Scientist: One lysine stands out on this target, a HEPN domain-containing protein from bacteria. It is the only lysine in the binding site, and it shares that site with three acidic residues. The binder is a nanobody. Here are both chains, numbered straight through rather than by an antibody scheme.
Target: MGHHVFPQRPRRRHQNSVTSSEEAQALLAGAKKRLDYARSNHESEMYGPATSLAYYAVFYAAQAVIAHHRQSAKTHRGVQNLFWQLAVEGSDFPPETARIISTLETHRLKVDYTALIEVTKEDAAEAIHQAETFVKEVTAWFQRHRPT
Starting nanobody: QVQLVESGGGSVQAGGSLRLSCAASGYTSSINMMGWFRQAPGKEREGVAALSRRVSFTYYADSVKGRFTVSLDNAKNTVYLQMNSLKPEDTALYYCAASRKFILFWERPSRYDYWGQGTQVTVSA

In silico complex, binder last:
Amino acid sequence: MGHHVFPQRPRRRHQNSVTSSEEAQALLAGAKKRLDYARSNHESEMYGPATSLAYYAVFYAAQAVIAHHRQSAKTHRGVQNLFWQLAVEGSDFPPETARIISTLETHRLKVDYTALIEVTKEDAAEAIHQAETFVKEVTAWFQRHRPT
Amino acid sequence: QVQLVESGGGSVQAGGSLRLSCAASGYTSSINMMGWFRQAPGKEREGVAALSRRVSFTYYADSVKGRFTVSLDNAKNTVYLQMNSLKPEDTALYYCAASRKFILFWERPSRYDYWGQGTQVTVSA
């Protein structure tokens, strides 16, 4: 058995499965952390940053589902498309909740686009609420689809 | 401060067109966002289309995309809603609305400061 060839260590193939589950849980934890940041920014009247953080919470939660399926995407549009394919078309994730990804990304882009846009307290709160709804549904989705 | 007056409503057959107008008067320099809403009997008021005056953003409800166009004539302080390929489900009281602030969730009526009286659009089958 050389350094490179040791078929007696089958854990490497199972390692990818375990690593995929660990990656998914780390991404979901990262999503929840972004929600905490978004709420803190809202409390500090930083409504633009709060809105952007709400999107990143959704982005990380969507990536958790993608990672669970052992896939990845390099772009924001790639994450949206792949999440829809895997979670909505291929599973039971509610389509209305999945649309939150594109809604909040659009708002993040506008917030980052120009200093002429000032986000209201109410709109930042709505963005956070939608992100909470999405992360909650991803959490529930994992509970329904736990690996062994 | 700001007054909004709609006009151009009426009755048309399905497939027809109408153009709604909303003339703004008063302290119109304060307006950042203008939009159109509609309310059918027994339903909640819903966003139809909106535009931002300071940036080149326009918004449409999915149910009207490709059929309706919102536009602004700054010289007349008037926003228009061109409604083409009208359907019976477009029948509603149409309201013009305006906000002093830019609105991310443009379809939310509670975000708007000023409202018109409404103009009726009726589309018969």
The lysine is Lys110. What does the starting design put around it?

Colleague: Two residues of the binder's CDR2 meet it: Phe57 packs against it and Tyr59 hydrogen-bonds to it. CDR3 covers most of the remaining site. Its Leu104 lies against the target's His107, Lys110, Val119 and Asp123, Phe105 lies along the helix that carries Asp123 and Glu126, and Arg108 and Arg111 form salt bridges with Glu126 and Asp123. The interfaces and the changes in binding are all a computer model's estimates, not measurements.

Scientist: Start with CDR2, then. The first mutation is F57Y, which keeps the aromatic ring and adds a hydroxyl. How does that variant do?

Colleague: It underperforms the parent in silico, so the parent stays as it is. Phe57 packs on the target's Lys110, whereas the model can't settle on a position for Tyr57. The contacts therefore don't explain the predicted loss. All we can say is that an added hydroxyl doesn't help here.

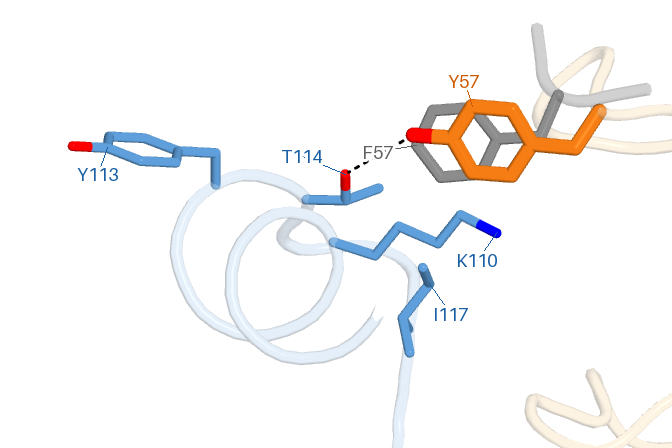
Close-up of F57Y, with the old side chain in gray, the new one in orange and the target's Lys110, Tyr113, Thr114 and Ile117 in blue. These views use one predicted model apiece and draw its polar contacts as dashes; only those that persist from model to model count as bonds in the text.

Scientist: The next variant carries two mutations, F57V in CDR2 and F102I in CDR3. Both swap an aromatic ring for a smaller, branched aliphatic side chain. What happens?

Colleague: Predicted affinity decreases, and neither mutation is kept. In the parent, Phe57 packs on Lys110 and Phe102 packs on the target's Ile117. Neither replacement is placed with any confidence. Lost aromatic surface may be the reason, but the two changes came together, so the blame can't be divided.

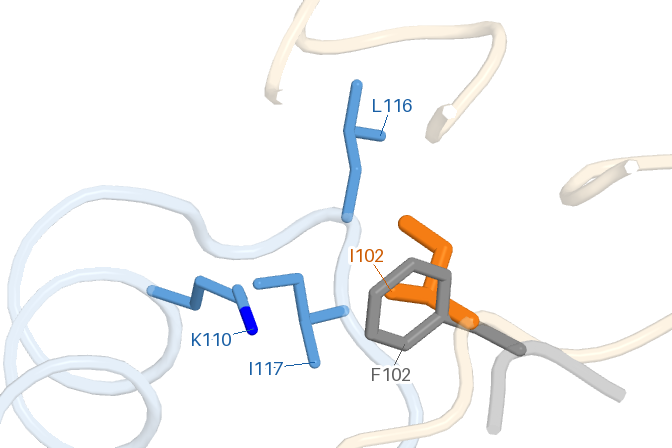
Close-up of F102I beside the target's Lys110, Leu116 and Ile117.

Scientist: Now a pair within CDR3: I103S, which trades a greasy side chain for a small polar one, and R108Y, which trades a positive charge for an aromatic ring with a hydroxyl. What do the predictions say?

Colleague: This variant outperforms the parent in silico and becomes the new parent, with Ser103 and Tyr108. Ile103 made little contact with the target's Asp123, while Ser103 hydrogen-bonds to it. Arg108 had packed on Glu126 and formed a salt bridge with it. Tyr108 gives up that charge pair, keeps the packing, and hydrogen-bonds to both Glu126 and Gln130. Elsewhere, Tyr59 loses its hydrogen bond to Lys110 but still packs on it. The likely reason for the gain is that polar groups now face polar target residues, though we can't tell which mutation matters more.

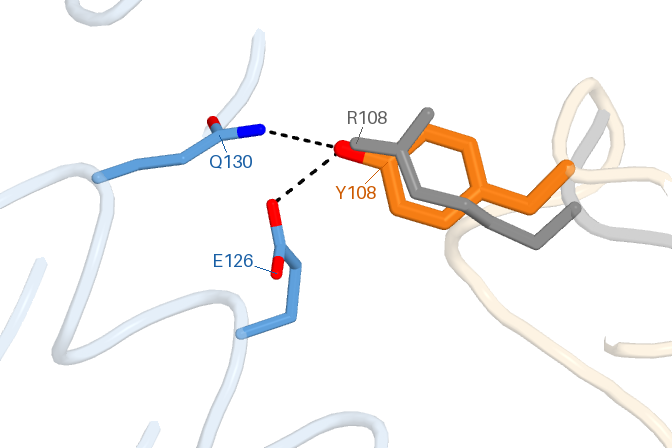
Close-up of R108Y beside the target's Glu126 and Gln130.

Scientist: From that parent, the next variant combines Y59V in CDR2 with L104Y in CDR3. One side chain shrinks and the other grows. Does the interface tolerate it?

Colleague: No, there is a large predicted loss, and the parent is unchanged. Tyr59 packs on Lys110 in the parent. Leu104 packs on the target's His107, Val111 and Val119, and its backbone hydrogen-bonds to His107 and Asp123. The model places neither new side chain reliably. Tyrosine may simply be too large where leucine sits, but with Tyr59 altered as well, that remains a guess.

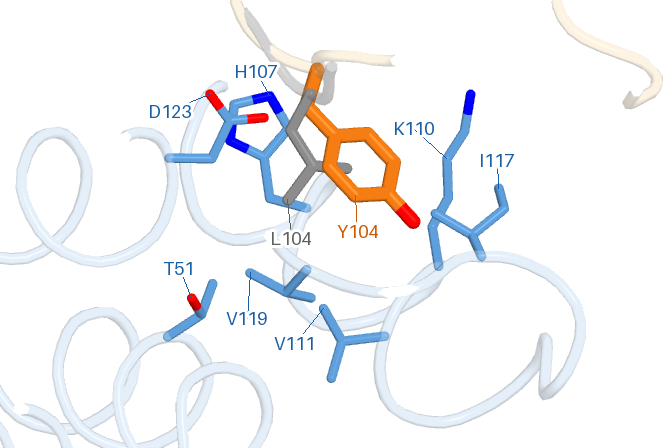
Close-up of L104Y beside the target's Thr51, His107, Lys110, Val111, Ile117, Val119 and Asp123.

Scientist: What about Y59F with F105Q? The first only removes a hydroxyl from CDR2, and the second replaces a CDR3 ring with a polar amide.

Colleague: That variant falls far below the parent in silico, and both mutations are dropped. Phe105 has one of the widest footprints in the parent, packing on the target's His107, Asp123, Glu126, Ala127 and Gln130, while Tyr59 packs on Lys110. Both contacts become uncertain in the variant. Glutamine has no ring to cover that stretch of helix, which may account for much of the loss, but Y59F could contribute too.

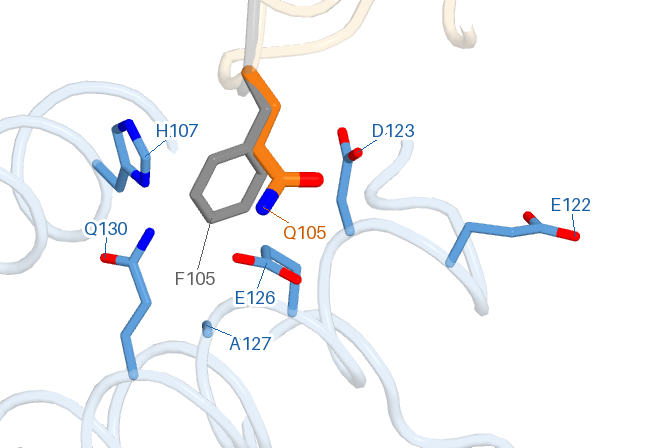
Close-up of F105Q, laid onto the earlier design's pose, beside the target's His107, Glu122, Asp123, Glu126, Ala127 and Gln130.

Scientist: Next come F57L in CDR2 and Y108R in CDR3, the second restoring the starting arginine. Where does that land?

Colleague: Far below the parent again, by prediction, so Phe57 and Tyr108 stay. In this parent Phe57 packs on the target's Lys110, Tyr113, Thr114 and Ile117, and Tyr108 hydrogen-bonds to Glu126 and Gln130. The model has no dependable placement for Leu57 or Arg108. Leucine is greasy but not aromatic, and arginine brings back a charge that could suit Glu126, so the contacts alone don't show which change does the damage.

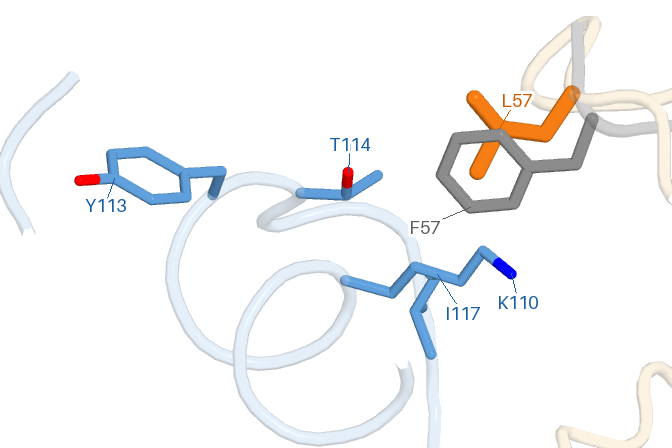
Close-up of F57L beside the target's Lys110, Tyr113, Thr114 and Ile117.

Scientist: Then two CDR3 phenylalanines change at once: F102P and F105L. What is the effect?

Colleague: Predicted affinity decreases sharply, and the parent keeps both rings. Phe102 packs on Ile117, and Phe105 spreads over the helix from His107 to Gln130. Neither Pro102 nor Leu105 gets a trustworthy position. Two aromatic surfaces disappear together, and proline also stiffens the backbone, so several causes are plausible and none is isolated.

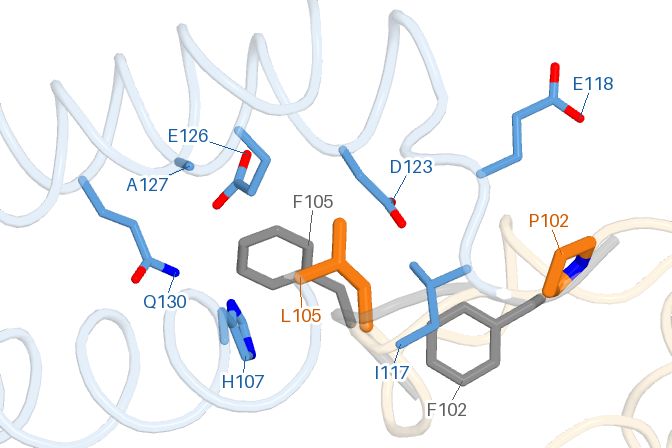
Close-up of F105L and F102P, laid onto the earlier design's pose, beside the target's His107, Ile117, Glu118, Asp123, Glu126, Ala127 and Gln130.

Scientist: The next variant pairs K101D, a charge reversal early in CDR3, with F105M, a flexible side chain in place of the ring. How does it compare?

Colleague: It is another large predicted loss, and the parent stands. Lys101 packs on the target's Thr120 and Phe105 on its broad helical patch, but the model is unsure of both replacements. Like leucine and glutamine, methionine lacks a ring, which fits the idea that position 105 needs one. Still, all three were tried alongside a second mutation.

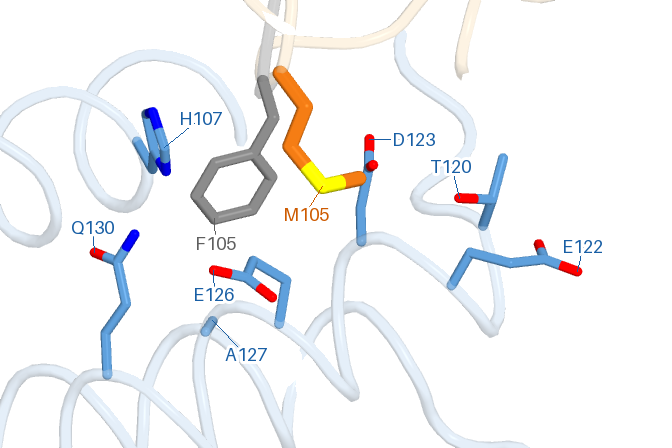
Close-up of F105M, laid onto the earlier design's pose, beside the target's His107, Thr120, Glu122, Asp123, Glu126, Ala127 and Gln130.

Scientist: Position 105 again, this time alone: F105Y keeps the ring and adds a hydroxyl. What does the model predict?

Colleague: A large predicted gain, so Tyr105 joins the parent. Phe105 packed on His107, Asp123, Glu126, Ala127 and Gln130. Tyr105 keeps nearly all of that packing, and its side chain adds hydrogen bonds to Gln130 and to the backbone of Ala127. Two lesser contacts go, Phe57 on Thr114 and the Leu104 backbone hydrogen bond to His107. The probable reason is that the hydroxyl adds polar contacts without giving up the ring.

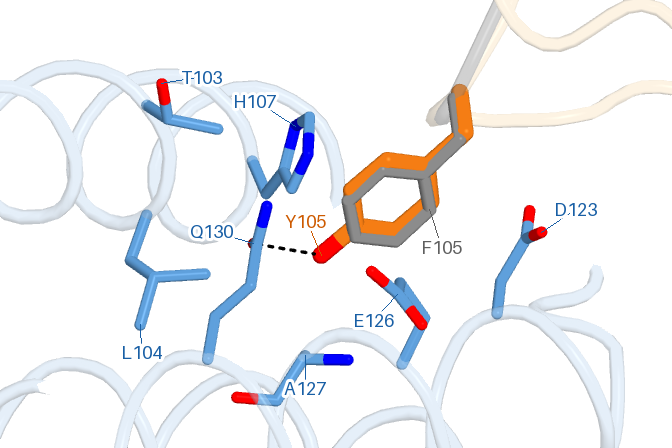
Close-up of F105Y beside the target's Thr103, Leu104, His107, Asp123, Glu126, Ala127 and Gln130.

Scientist: The next variant has S56D, which puts a negative charge in CDR2, and Y105F, which takes the hydroxyl away again. What follows?

Colleague: The variant underperforms the parent in silico, though not as badly as several earlier ones, and Ser56 and Tyr105 remain. Residue 56 has no lasting contact with the target as either serine or aspartate. Phe105 still packs on His107, Asp123, Glu126 and Ala127 but loses the hydrogen bonds to Ala127 and Gln130. Losing them probably matters, given what F105Y did alone, but a cost from S56D can't be excluded.

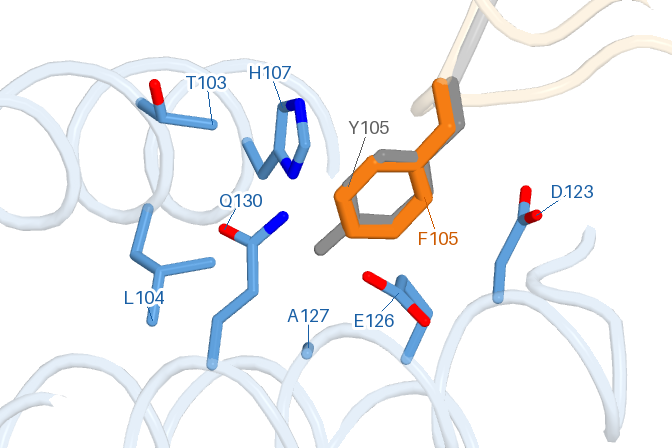
Close-up of Y105F beside the target's Thr103, Leu104, His107, Asp123, Glu126, Ala127 and Gln130.

Scientist: Now Leu104 by itself: L104S, a small polar side chain in the middle of CDR3. Does it hold up?

Colleague: It doesn't, with predicted affinity dropping a long way, and Leu104 stays. Leucine packs on the target's His107, Lys110 and Val119, and its backbone hydrogen-bonds to Asp123. Ser104 has no position the model trusts. Serine is both smaller and more polar, so lost greasy bulk is a reasonable explanation.

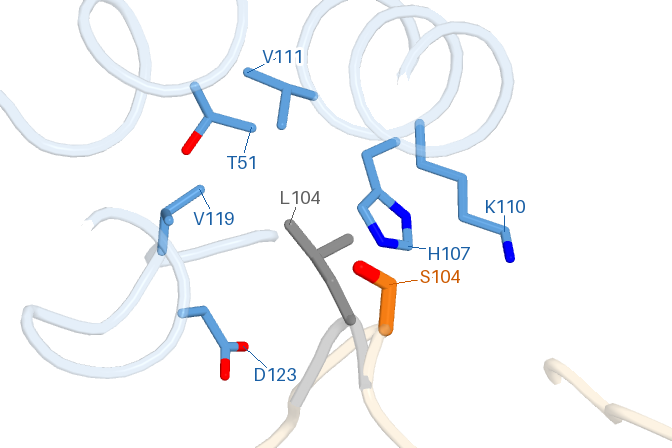
Close-up of L104S beside the target's Thr51, His107, Lys110, Val111, Val119 and Asp123, with the variant laid onto the earlier design's pose.

Scientist: Two earlier ideas are then combined, Y105F and Y108R. Phenylalanine and arginine are what the starting design had at these positions. What is the result?

Colleague: The variant ranks far below the parent in silico, so both tyrosines stay. Here the new contacts are clear. Phe105 packs well, reaching Ala127 too, but loses its hydrogen bonds. Arg108 packs on Glu126 and regains the salt bridge, in place of Tyr108's hydrogen bond. That charge pair evidently doesn't make up for the predicted loss, although the two mutations can't be separated.

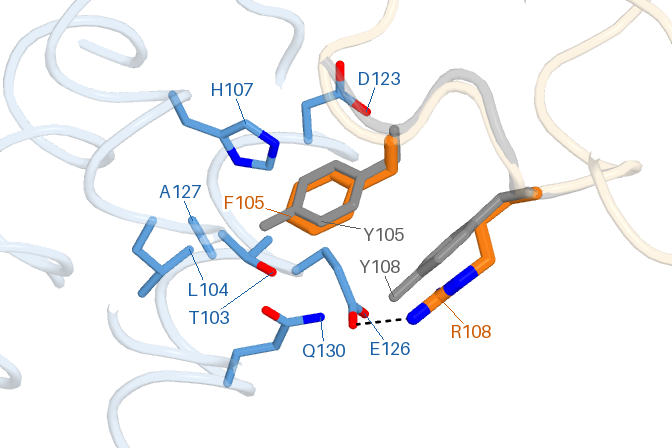
Close-up of Y105F and Y108R beside the target's Thr103, Leu104, His107, Asp123, Glu126, Ala127 and Gln130.

Scientist: Leu104 once more: L104A, smaller but still nonpolar. Is that easier to accept?

Colleague: No, this too is a large predicted loss, and leucine is retained. Ala104 still packs on His107, and its backbone hydrogen-bonds to both His107 and Asp123. What disappears is the packing on Lys110 and Val119. Since the backbone bonds survive, the missing side-chain bulk is the likeliest cause.

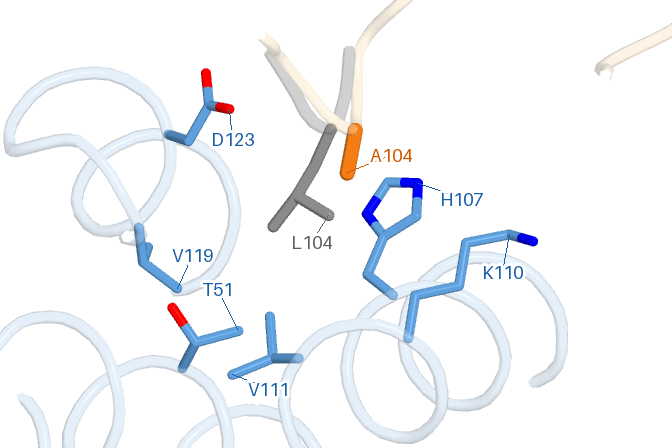
Close-up of L104A beside the target's Thr51, His107, Lys110, Val111, Val119 and Asp123.

Scientist: Next, both CDR3 tyrosines are replaced, with Y105D and Y108S. How does the model rate that?

Colleague: Very poorly, with predicted affinity far under the parent's, and neither mutation is adopted. Tyr105 packs on His107, Asp123, Glu126 and Gln130 as well as hydrogen-bonding, and Tyr108 packs on and hydrogen-bonds to Glu126. Both replacements lack a settled position. An aspartate near the target's Asp123 and Glu126 should be repelled, which may add to the loss of two rings.

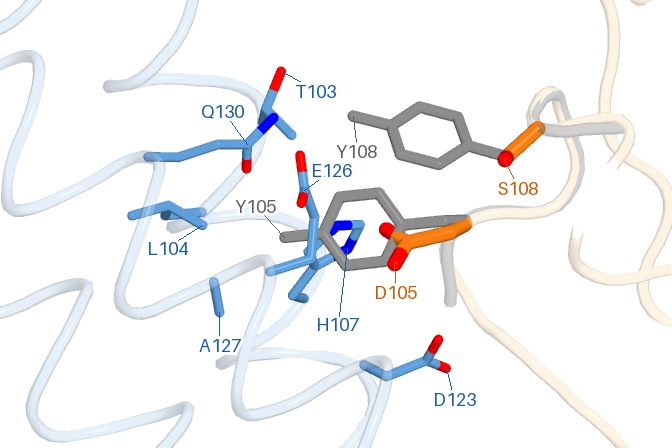
Close-up of Y105D and Y108S, laid onto the earlier design's pose, beside the target's Thr103, Leu104, His107, Asp123, Glu126, Ala127 and Gln130.

Scientist: F102Y is a lone mutation in CDR3, again a ring gaining a hydroxyl. Does it shift anything?

Colleague: Hardly at all: the variant matches the parent in silico, and Phe102 is kept. Both side chains pack on the target's Ile117, and the hydroxyl picks up no new partner. With the ring contact preserved and nothing added, an even result makes sense.

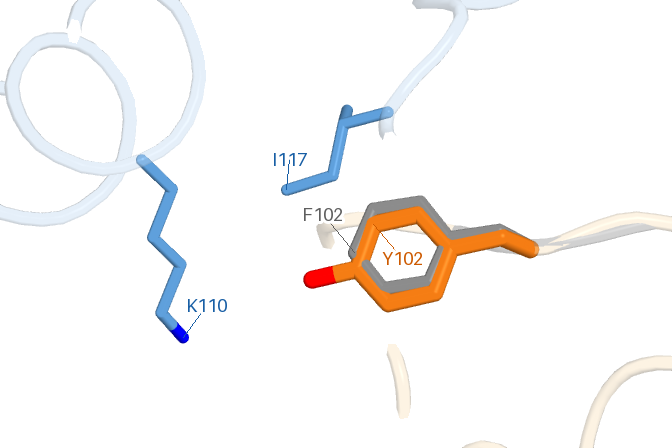
Close-up of F102Y beside the target's Lys110 and Ile117.

Scientist: F102M goes in with Y108T, so two rings give way to non-aromatic side chains. What does that do?

Colleague: It brings a large predicted loss, leaving the parent untouched. Met102 still packs on Ile117, much as Phe102 does. Thr108, however, has no lasting contact with the target, whereas Tyr108 packs on and hydrogen-bonds to Glu126. The contacts therefore point toward position 108, where threonine is probably too short, but they don't prove it.

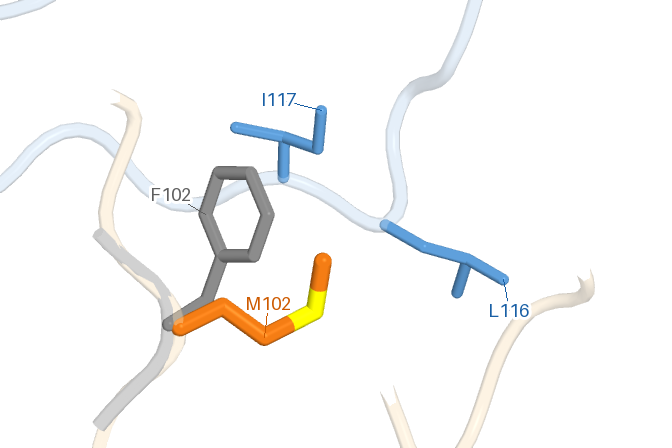
Close-up of F102M beside the target's Leu116 and Ile117.

Scientist: Back to Phe57 in CDR2, with F57D alone, a negative charge in place of the ring. How does this one fare?

Colleague: It outperforms the parent in silico, and Asp57 is carried forward. Phe57 packed on Lys110 and Ile117. Asp57 gives up that packing and forms a salt bridge with Lys110. Opposite charges attract, and this is the likely source of the gain. It also fits the other replacements tried here, tyrosine, valine and leucine, none of which carries a charge.

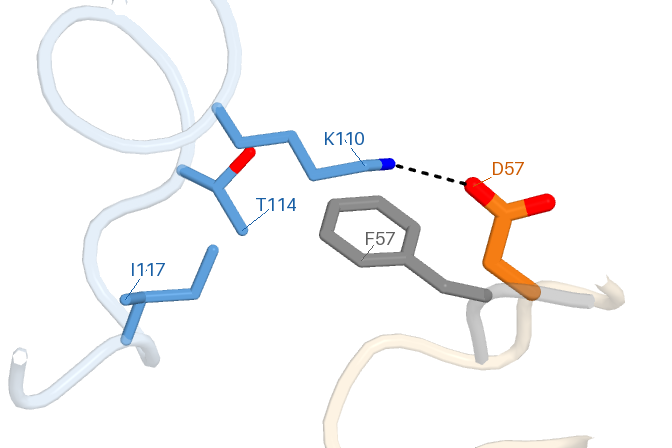
Close-up of F57D beside the target's Lys110, Thr114 and Ile117.

Scientist: Which design is the best overall, and what does it carry?

Colleague: The best is this last parent, with F57D, I103S, F105Y and R108Y relative to the start. Its predicted gain over the starting design is large, and the model is confident of the interface. Whether it really binds is unknown.
Final nanobody: QVQLVESGGGSVQAGGSLRLSCAASGYTSSINMMGWFRQAPGKEREGVAALSRRVSDTYYADSVKGRFTVSLDNAKNTVYLQMNSLKPEDTALYYCAASRKFSLYWEYPSRYDYWGQGTQVTVSA

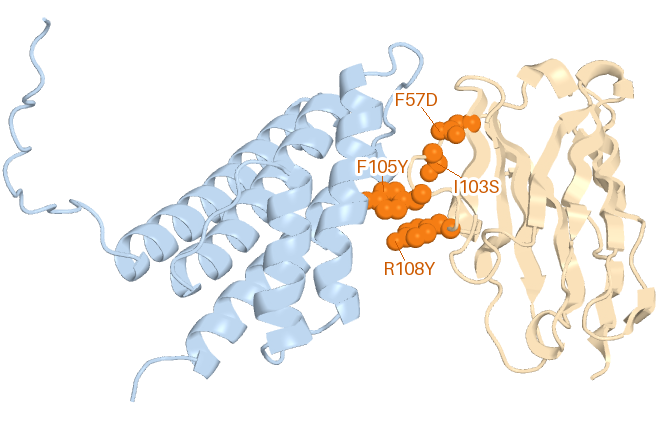
The whole final complex, with the target in pale blue, the binder in pale orange and the side chains that differ from the start as orange spheres.

Scientist: So what does this target want from a binder?

Colleague: The predictions favor a negative charge in CDR2 facing Lys110. Asp57 does that, while tyrosine alone did worse, and valine and leucine did worse in pairs. Tyr59 also packs on Lys110. It is best kept, though its replacements were only tested alongside others.

In CDR3, position 104 needs leucine's greasy bulk among His107, Lys110 and Val119. Alanine and serine each brought a large predicted loss alone, and tyrosine did so in a pair. Position 105 wants a ring with a hydroxyl, to lie along the helix and hydrogen-bond to Gln130 and the backbone of Ala127. Phenylalanine is second best, and glutamine, leucine, methionine and aspartate all appeared in variants that did much worse.

Scientist: And the rest of CDR3?

Colleague: At 102, phenylalanine and tyrosine look interchangeable against Ile117. Isoleucine, proline and methionine appeared only in losing pairs, so their own cost is uncertain. Ser103 beside Asp123 and Tyr108 beside Glu126 are favored as a pair, without separate credit. Arginine at 108 can pair with Glu126, yet both variants that restored it did much worse, each with a second mutation. Arg111 was never changed. It forms a salt bridge with Asp123 and hydrogen-bonds to the backbone of Glu122, so keeping it is sensible.

Scientist: What should a designer avoid?

Colleague: Trimming Leu104 is the clearest mistake by these predictions, followed by giving up the ring at 105. Beyond that, a charge is worth placing only where the target offers its opposite, and even then it has to earn its place: Asp57 facing Lys110 is predicted to help, while Arg108 facing Glu126 did not rescue its variant.